The surface we are looking at is a patch made mostly of loops, on a DUF4442 domain-containing protein from Cellvibrionaceae, and the binder covering it is a nanobody. Every structure and outcome here comes from computation, with nothing measured by experiment.

The target: MSQFLSMFQQMGSKEFSQGIGALAPYFSTIDPEVSDYRPSYCEMNLRNQVKVQNHLGSIHAIAICNAAELVAGLATDASIPANARWIAQAMNVQYLAKAKTDLKVVCDAAHINFSLPGEVTVPVAAYDFAGTKCFNAEITMNIKHAG

The starting nanobody: QVQLVESGGGLVQAGGSLRLSCAASGRTDRIYAIGWFRQAPGKEREIVGAIRWKGSETYYADSVRGRVTISRDYAQNTVYLQMNSLKPEDTAVYYCAAREETEDGEGSDGDGFDYWGQGTQVTVSS

The two are predicted to dock like this:
């Protein structure tokens, strides 16, 4: 089991989310609230708060990318074989609508095969409270097996 | 088609409370969410909060969190915005809006909401 997934299951959503900054301080800039985390799946709430806003009160596009990388990385980490590692190599994004509420940021990778080495592309989508899809990303992960 | 009528606006002193109502009629079976918005003169319209039509989940903007509550009366197809500890900065025209269910999550021009009421004025005096 992934070290991160084990931590989530032991600590619960709130304490796991508070500890993300210790892993990578840049993720703490968006105060992530990871609400569901299991193999091939990670979901977080991204609050629309002043420090992540543009001048019009919407969530800044780069804050959404920060969240997208976080959920994609966590979902991938929980899904690869125990003797494997991953790195993110690319992100292709589309900004589809203004993010004027909190966003639910979701990586649902249930149909992706994480068992083989090489590149996989994981999807991320973000939805506002009204159900509008505001953001779409495709993140390329490179998976390497030990030995 | 969905029609929305706001009521309950008026003049209130700072620190007071007010309850706004949004009565929905027409094709209410297609509503996904009802939102409350406000617009002060010379400012952009902003969301205050919203409620999911099925399931009753609520959302509140940080600027009003802790001071507002949104609830629904299913029998009357009415959504309420209870506002407490009102401040002069809360002075605005308040609108309710409805988001129709969509299959692909596509946004609309009205901040993602499809139908809008005419608005009700709230004025908070010092």
């Amino acid at each position: 089991m992934s070290q991160f997934l084990s931590m989530f299951q032991q600590m619960g959503s709130k304490e796991f989310s508070q500890g993300i900054g210790a892993l990578a301080p840049y993720f703490s800039t968006i105060d992530p609230e990871v609400s569901d985390y299991r193999p091939s799946y990670c979901e977080m709430n991204l609050r629309n708060q002043v420090k992540v806003q543009n001048h019009l009160g919407s969530i800044h596009a780069i804050a959404i990318c920060n969240a997208a990388e976080l959920v994609a990385g966590l979902a991938t980490d929980a899904s690869i074989p125990a003797n494997a590692r991953w790195i993110a190599q690319a992100m292709n994004v589309q900004y589809l609508a203004k993010a004027k509420t909190d966003l639910k940021v979701v990586c649902d990778a249930a149909h992706i095969n994480f068992s083989l080495p090489g590149e996989v592309t994981v999807p991320v989508a973000a939805y506002d409270f009204a159900g509008t899809k505001c953001f779409n990303a495709e993140i390329t992960m490179n998976i390497k097996h030990a030995g | 088609q969905v029609q929305l009528v706001e009521s309950g606006g008026g003049l209130v002193q700072a620190g007071g409370s007010l309850r706004l109502s949004c009565a929905a009629s027409g094709r209410t079976d297609r509503i996904y969410a009802i939102g409350w918005f406000r617009q002060a003169p010379g400012k952009e319209r902003e969301i205050v909060g919203a409620i999911r039509w099925k399931g009753s989940e609520t959302y509140y903007a940080d600027s009003v969190r802790g001071r507002v509550t949104i609830s629904r009366d299913y029998a009357q197809n009415t959504v309420y915005l209870q506002m407490n500890s009102l401040k002069p900065e809360d002075t605005a025209v308040y609108y309710c809006a409805a988001r129709e269910e969509t299959e692909d999550g596509e946004g609309s021009d009205g901040d993602g909401f499809d139908y809008w009421g005419q608005g009700t004025q709230v004025t908070v005096s010092s």

We number straight along each chain, without an antibody scheme. At the start, the binder's CDR2 gathers around target Phe129, its CDR1 and CDR3 meet at target Ala130, and CDR3 reaches on to target Lys100, Thr132 and Lys133. Each trial mutates the best binder so far, which we call the baseline.

## Trial 1

The thing to know about I51Y, E57Y, Y59V and D111W is that together they greatly weaken the predicted interaction. In the baseline, the three CDR2 residues touch target Phe129, Ile51 only lightly, and Asp111 in CDR3 lies against target Lys100. The variant has no reliable pose, so we cannot single out a cause.

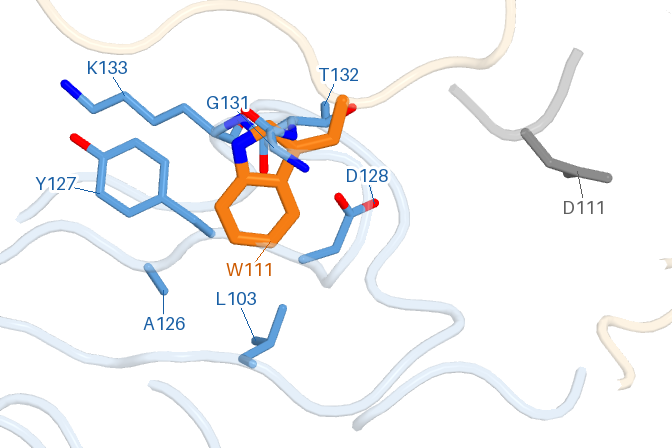
D111W laid onto the earlier pose, with the old side chain gray, the new one orange and target residues, including Tyr127 and Lys133, blue. Here and below, any dashes link polar atoms that lie close in one sampled model; the text goes by what most predictions agree on, which may be fewer bonds.

## Trial 2

Computationally, the binder carrying D29S, E57D, G105E and D111S binds far less favorably than the baseline, finding no dependable placement. Binder Gly105 had a backbone-to-backbone hydrogen bond with target Lys133. Glutamate might seem a natural partner for lysine, but it may restrict a backbone that needs glycine's freedom.

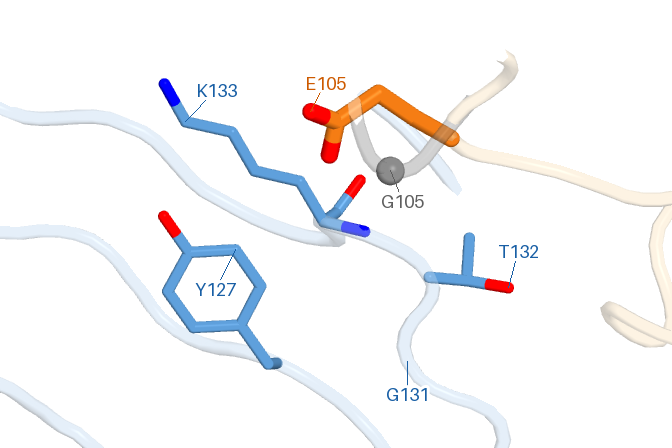
G105E laid onto the earlier pose, near target Tyr127 and Lys133.

## Trial 3

When you put Y32A, G105E, E106Y and G112D into the binder, predicted affinity falls steeply. Tyr32 in CDR1 rested on target Ala130, while CDR3's Glu106 and Gly112 grazed target Thr132. Replacing two glycines could reshape CDR3, though without a trustworthy pose that remains a guess.

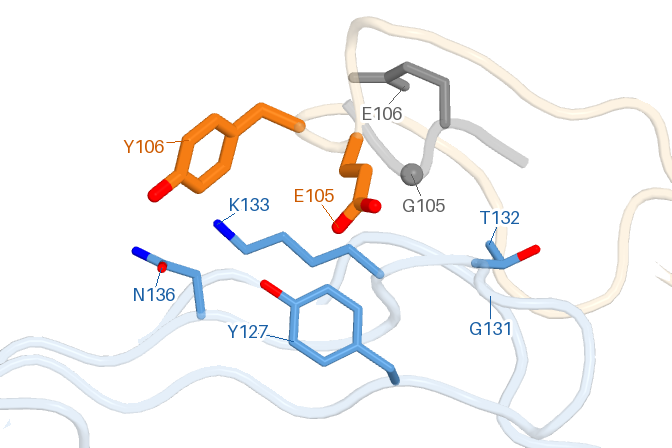
G105E and E106Y laid onto the earlier pose, near target Thr132, Lys133 and Asn136.

## Trial 4

The pair Y59W and G110D strengthens the predicted interaction. In CDR2, Trp59 keeps the tyrosine's contacts with target Thr101, Asp102 and Phe129, and adds a hydrogen bond to Asp102. Tryptophan offers both a broad face and an NH donor, which plausibly suits this mixed surface.

In CDR3, Asp110 forms a backbone-to-backbone hydrogen bond with target Lys98, where glycine had no steady contact. Elsewhere, binder Asp62 loses its salt bridge to target Arg47. The mutations share the credit, and both enter the baseline.

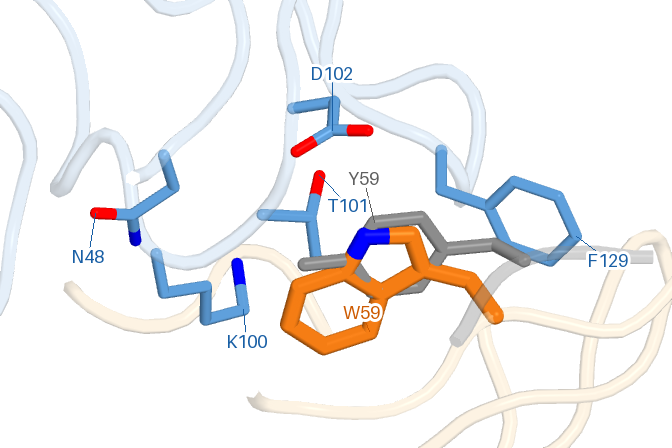
Y59W beside target Thr101, Asp102 and Phe129.

## Trial 5

Computationally, the binder carrying R52Q compares very poorly with the baseline, and its position becomes uncertain. Arg52 in CDR2 lay against target Phe129 and hydrogen-bonded to its backbone. Glutamine can also donate hydrogen bonds, so the missing ingredient may be reach or positive charge, which aromatic rings attract.

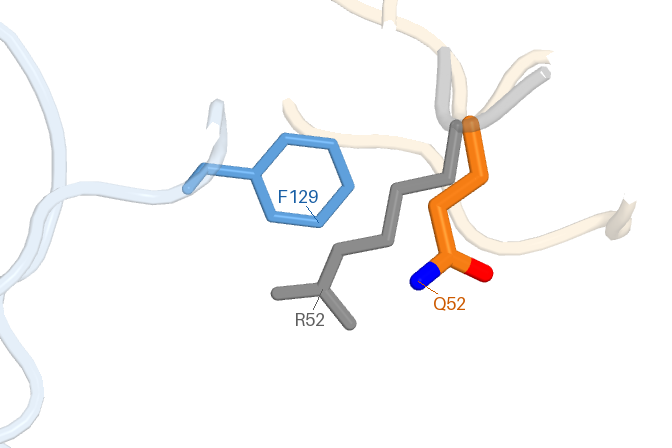
R52Q laid onto the earlier pose, beside target Phe129.

## Trial 6

Put W59S into the binder, and predicted affinity falls. Serine still hydrogen-bonds to target Asp102 and touches Phe129, but loses the ring's packing against Thr101 and Asp102. Binder Phe37 and Ile47 leave target Lys100, and binder Arg65 pairs with Asp102 while nearing the like-charged target Arg47. Apparently the hydrogen bond cannot make up for the lost ring.

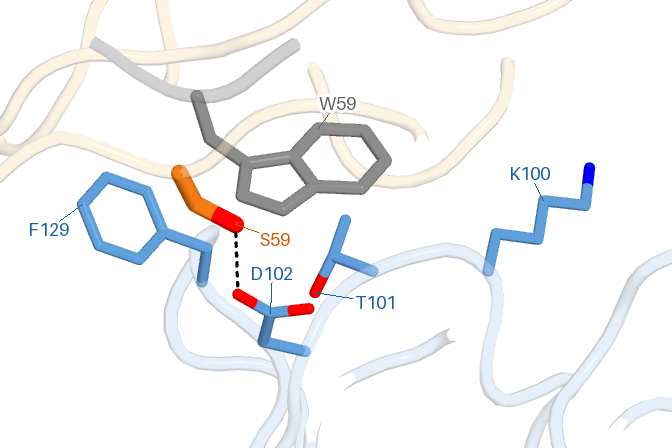
W59S beside target Thr101, Asp102 and Phe129.

## Trial 7

The thing to know about F113S is that it severely weakens the modelled interaction. Phe113 in CDR3 spanned target Lys100 and Ala130, and with serine no convincing complex emerges. A small polar group probably cannot replace that hydrophobic surface, which may also support the binder's own loop.

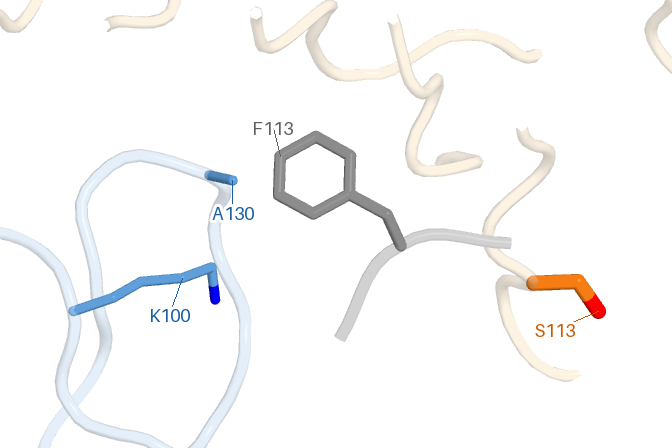
F113S laid onto the earlier pose, near target Lys100 and Ala130.

## Trial 8

In the calculations, the binder carrying W59Y, R99Y, G105V and D111N does far worse than the baseline and has no settled pose. Tyrosine at 59 served in the starting design, so suspicion falls on the CDR3 mutations. There, Arg99 hydrogen-bonded to target Thr132 and the backbone of Ala130 and Gly131, an arrangement tyrosine is unlikely to reproduce.

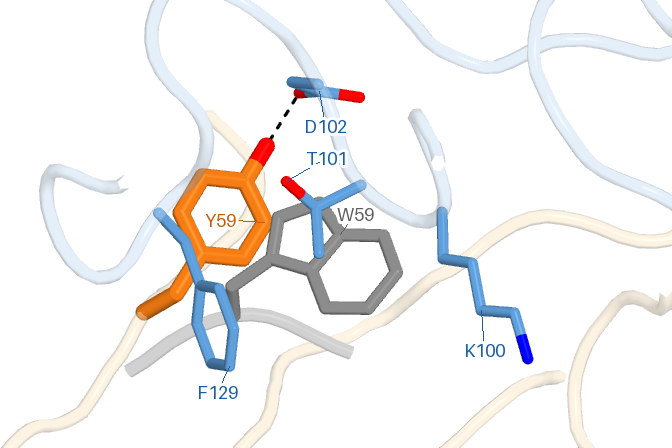
W59Y beside target Thr101, Asp102 and Phe129.

## Trial 9

When you put in I51L, R52L, G105D and F113W, expected affinity drops sharply, leaving no credible placement. Leucine removes binder Arg52's charge beside target Phe129, aspartate constrains the backbone that met target Lys133, and tryptophan needs more room at target Ala130. Any of these could contribute.

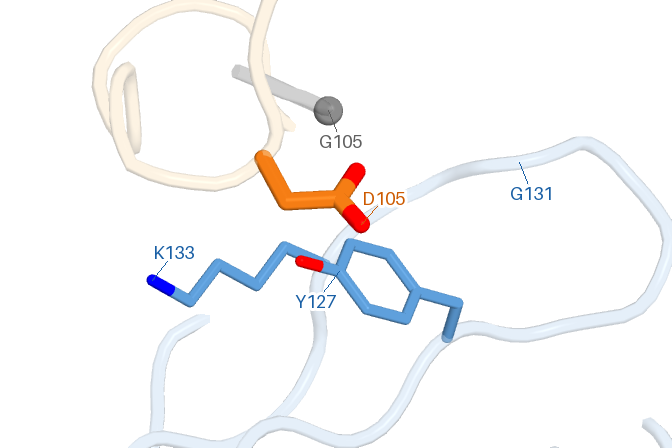
G105D laid onto the earlier pose, near target Tyr127 and Lys133.

## Trial 10

R52P greatly weakens the predicted interaction, and the binder cannot be placed with confidence. Proline has neither arginine's reach toward target Phe129 nor its charge, and it may distort CDR2 as well.

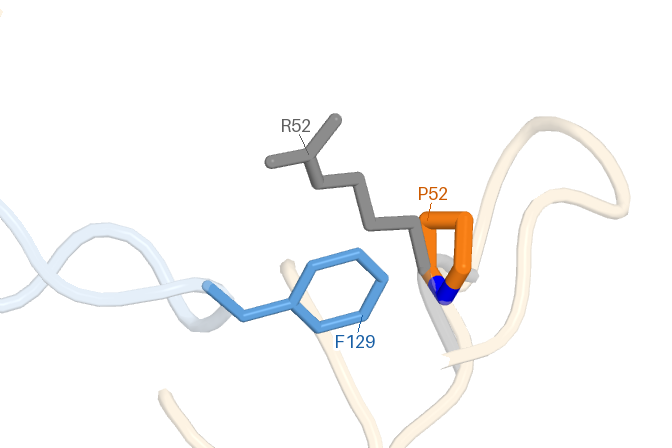
R52P laid onto the earlier pose, beside target Phe129.

## Trial 11

Computationally, the binder carrying Y32H, R99K, D104G and F113Y falls far behind the baseline. Binder Tyr32, Arg99 and Phe113 all touched target Ala130, while Asp104 brushed target Lys133. Lysine keeps arginine's charge but lacks its forked hydrogen-bonding tip, which may matter at 99. With no firm pose, we cannot separate the effects.

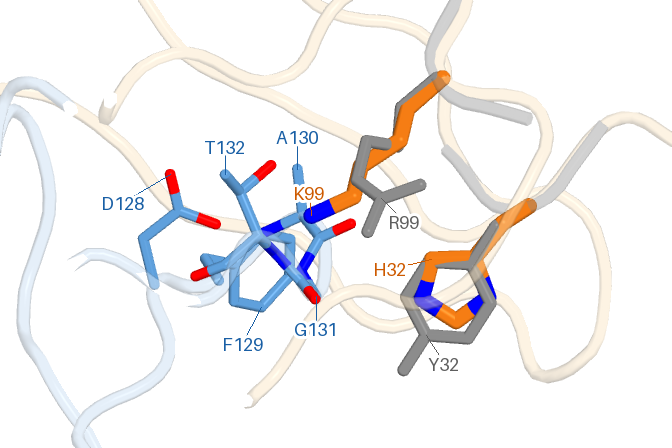
R99K and Y32H laid onto the earlier pose, near target Ala130, Gly131 and Thr132.

## Trial 12

With G107L in the binder, predicted affinity falls. This CDR3 glycine only skimmed target Thr132, and leucine makes no lasting contact. Binder Asp111 gains packing against target Lys100, but binder Arg99 loses its hydrogen bond to Thr132, suggesting an indirect cost through loop shape.

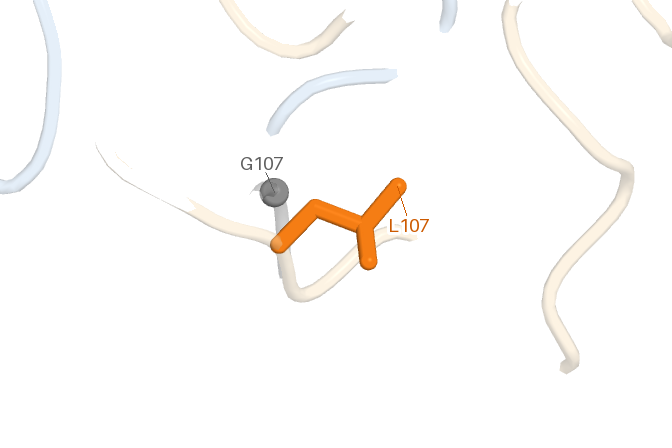
G107L, with no target residue close enough to be drawn.

## Trial 13

The thing to know about Y32S is that it leaves the predicted interaction about the same. The CDR1 tyrosine covered target Ala130 and Gly131, whereas serine hydrogen-bonds to the Ala130 backbone. That looks like an even trade, and the baseline keeps Tyr32.

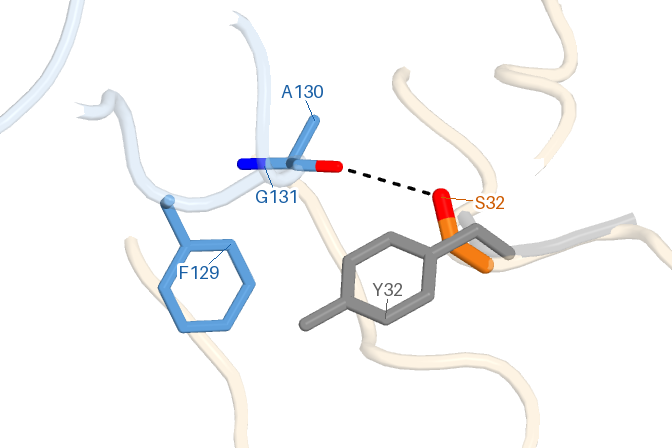
Y32S beside target Ala130 and Gly131.

## Trial 14

Computationally, the binder carrying S108G binds more favorably than the baseline. Neither residue at this CDR3 position steadily touches the target, and binder Arg99 even loses its hydrogen bond to the backbone of target Gly131. The contacts do not explain the gain, though glycine may let the loop settle more comfortably. S108G joins the baseline.

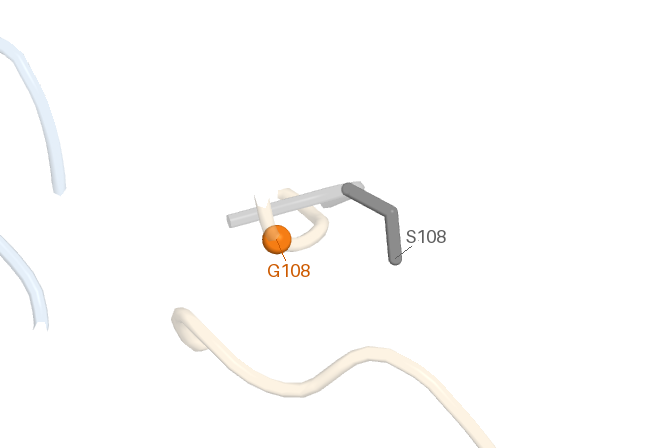
S108G, with no target residue near enough to be shown.

## Trial 15

When you put R52M and R99H into the binder, predicted affinity plunges and the pose becomes unreliable. Methionine is long but brings no charge to target Phe129. Histidine is shorter than arginine and may not reach target Ala130 and Thr132. Either change could be responsible.

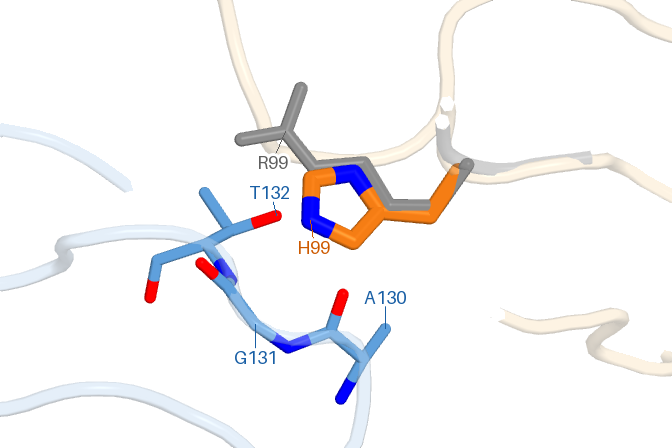
R99H laid onto the earlier pose, near target Ala130 and Thr132.

## Trial 16

Together, R52N and D104T drastically weaken the modelled interaction, with no clear pose remaining. In the current baseline, binder Asp104 hydrogen-bonds to target Tyr127 and forms a salt bridge with target Lys133. Threonine cannot supply that charge, and asparagine puts another neutral residue beside target Phe129, so both are plausible costs.

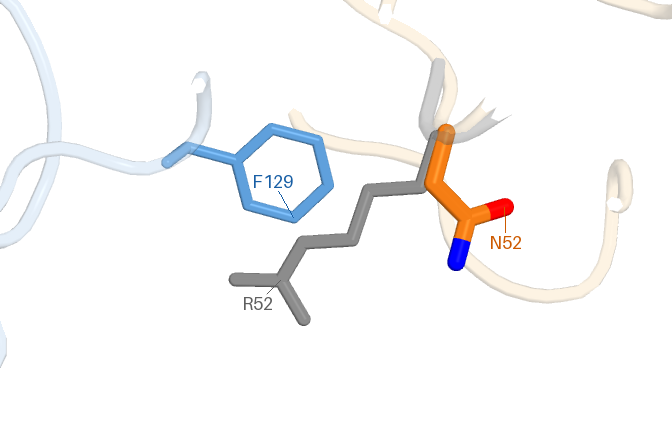
R52N laid onto the earlier pose, beside target Phe129.

## Trial 17

Computationally, the binder carrying A50M binds much less favorably than the baseline. Alanine in CDR2 touched target Phe129, and methionine reaches Thr101 and Ala130 too. However, binder Ala33 loses target Ala130, and binder Ile47 and Phe113 lose target Lys100. The larger side chain seems to act as a wedge, gaining contacts at its neighbours' expense.

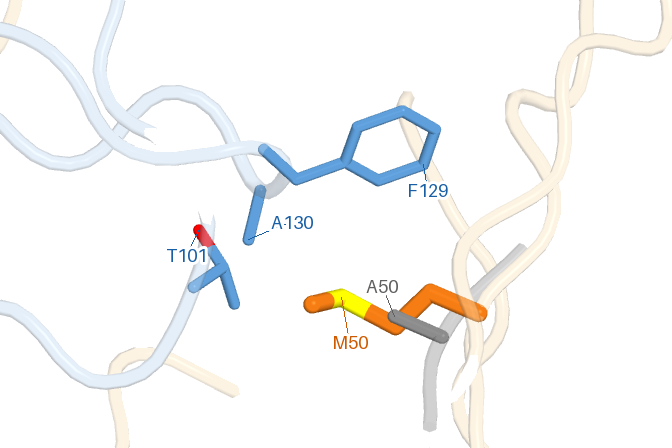
A50M among target Thr101, Phe129 and Ala130.

## Trial 18

When you put R30S, Y32S, R52K and S56G into the binder, predicted affinity rises. Binder positions 30 and 56 have no steady target contact before or after, and Ser32 again hydrogen-bonds to the backbone of target Ala130. Lys52 stays against target Phe129 without arginine's hydrogen bond, suggesting that a long, positive side chain matters more than that bond.

Elsewhere, binder Asp111 trades a backbone hydrogen bond to target Lys100 for a salt bridge. Binder Arg45 gains a backbone hydrogen bond to that lysine as Phe113 leaves it. No mutation can claim the gain alone, and all four carry forward.

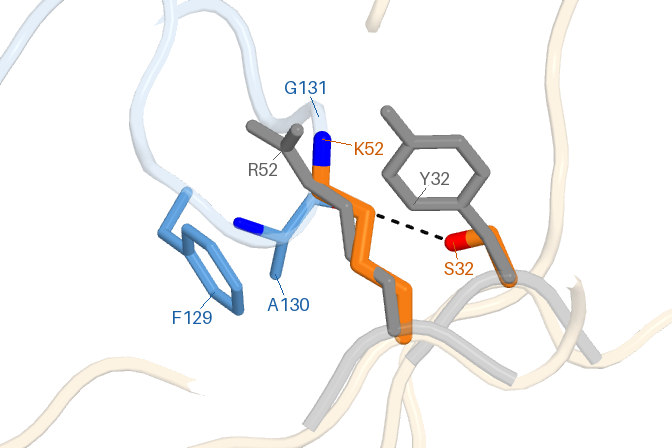
Y32S and R52K beside target Phe129, Ala130 and Gly131.

## What the predictions favor

The best design overall carries R30S, Y32S, R52K, S56G, Y59W, S108G and G110D. It is predicted to bind far better than the start, with moderate confidence in the modelled interface.

Its sequence: QVQLVESGGGLVQAGGSLRLSCAASGRTDSISAIGWFRQAPGKEREIVGAIKWKGGETWYADSVRGRVTISRDYAQNTVYLQMNSLKPEDTAVYYCAAREETEDGEGGDDDGFDYWGQGTQVTVSS

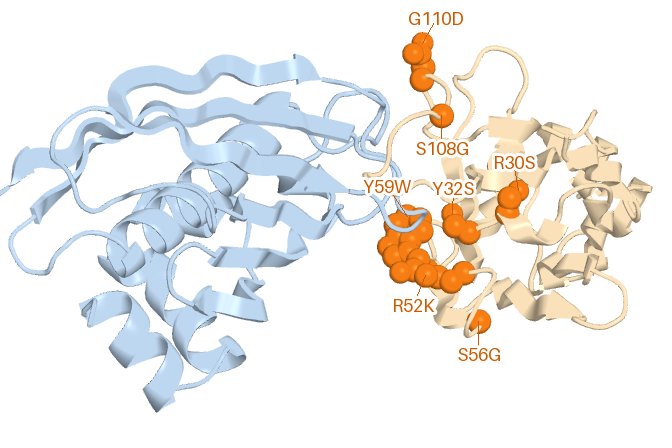
The final complex, with the target pale blue, the binder pale orange and side chains that differ from the start as orange spheres.

So what does this target want? Around its Phe129, the predictions favor a small residue at binder position 50, a long positive one at 52, and a large aromatic at 59, preferably one that also hydrogen-bonds to target Asp102. At target Ala130, they favor binder Phe113, with either tyrosine or serine at 32.

They also favor keeping binder Arg99 for target Thr132, Gly105 for the backbone of target Lys133, and aspartates at 104 and 111 for target Lys133 and Lys100, although these positions change only alongside others. Within CDR3, glycine is preferred to leucine at 107 and to serine at 108. The changes to avoid, on these predictions, are added bulk at 50, neutral residues at 52, and swapping the ring at 59 or 113 for a small polar side chain.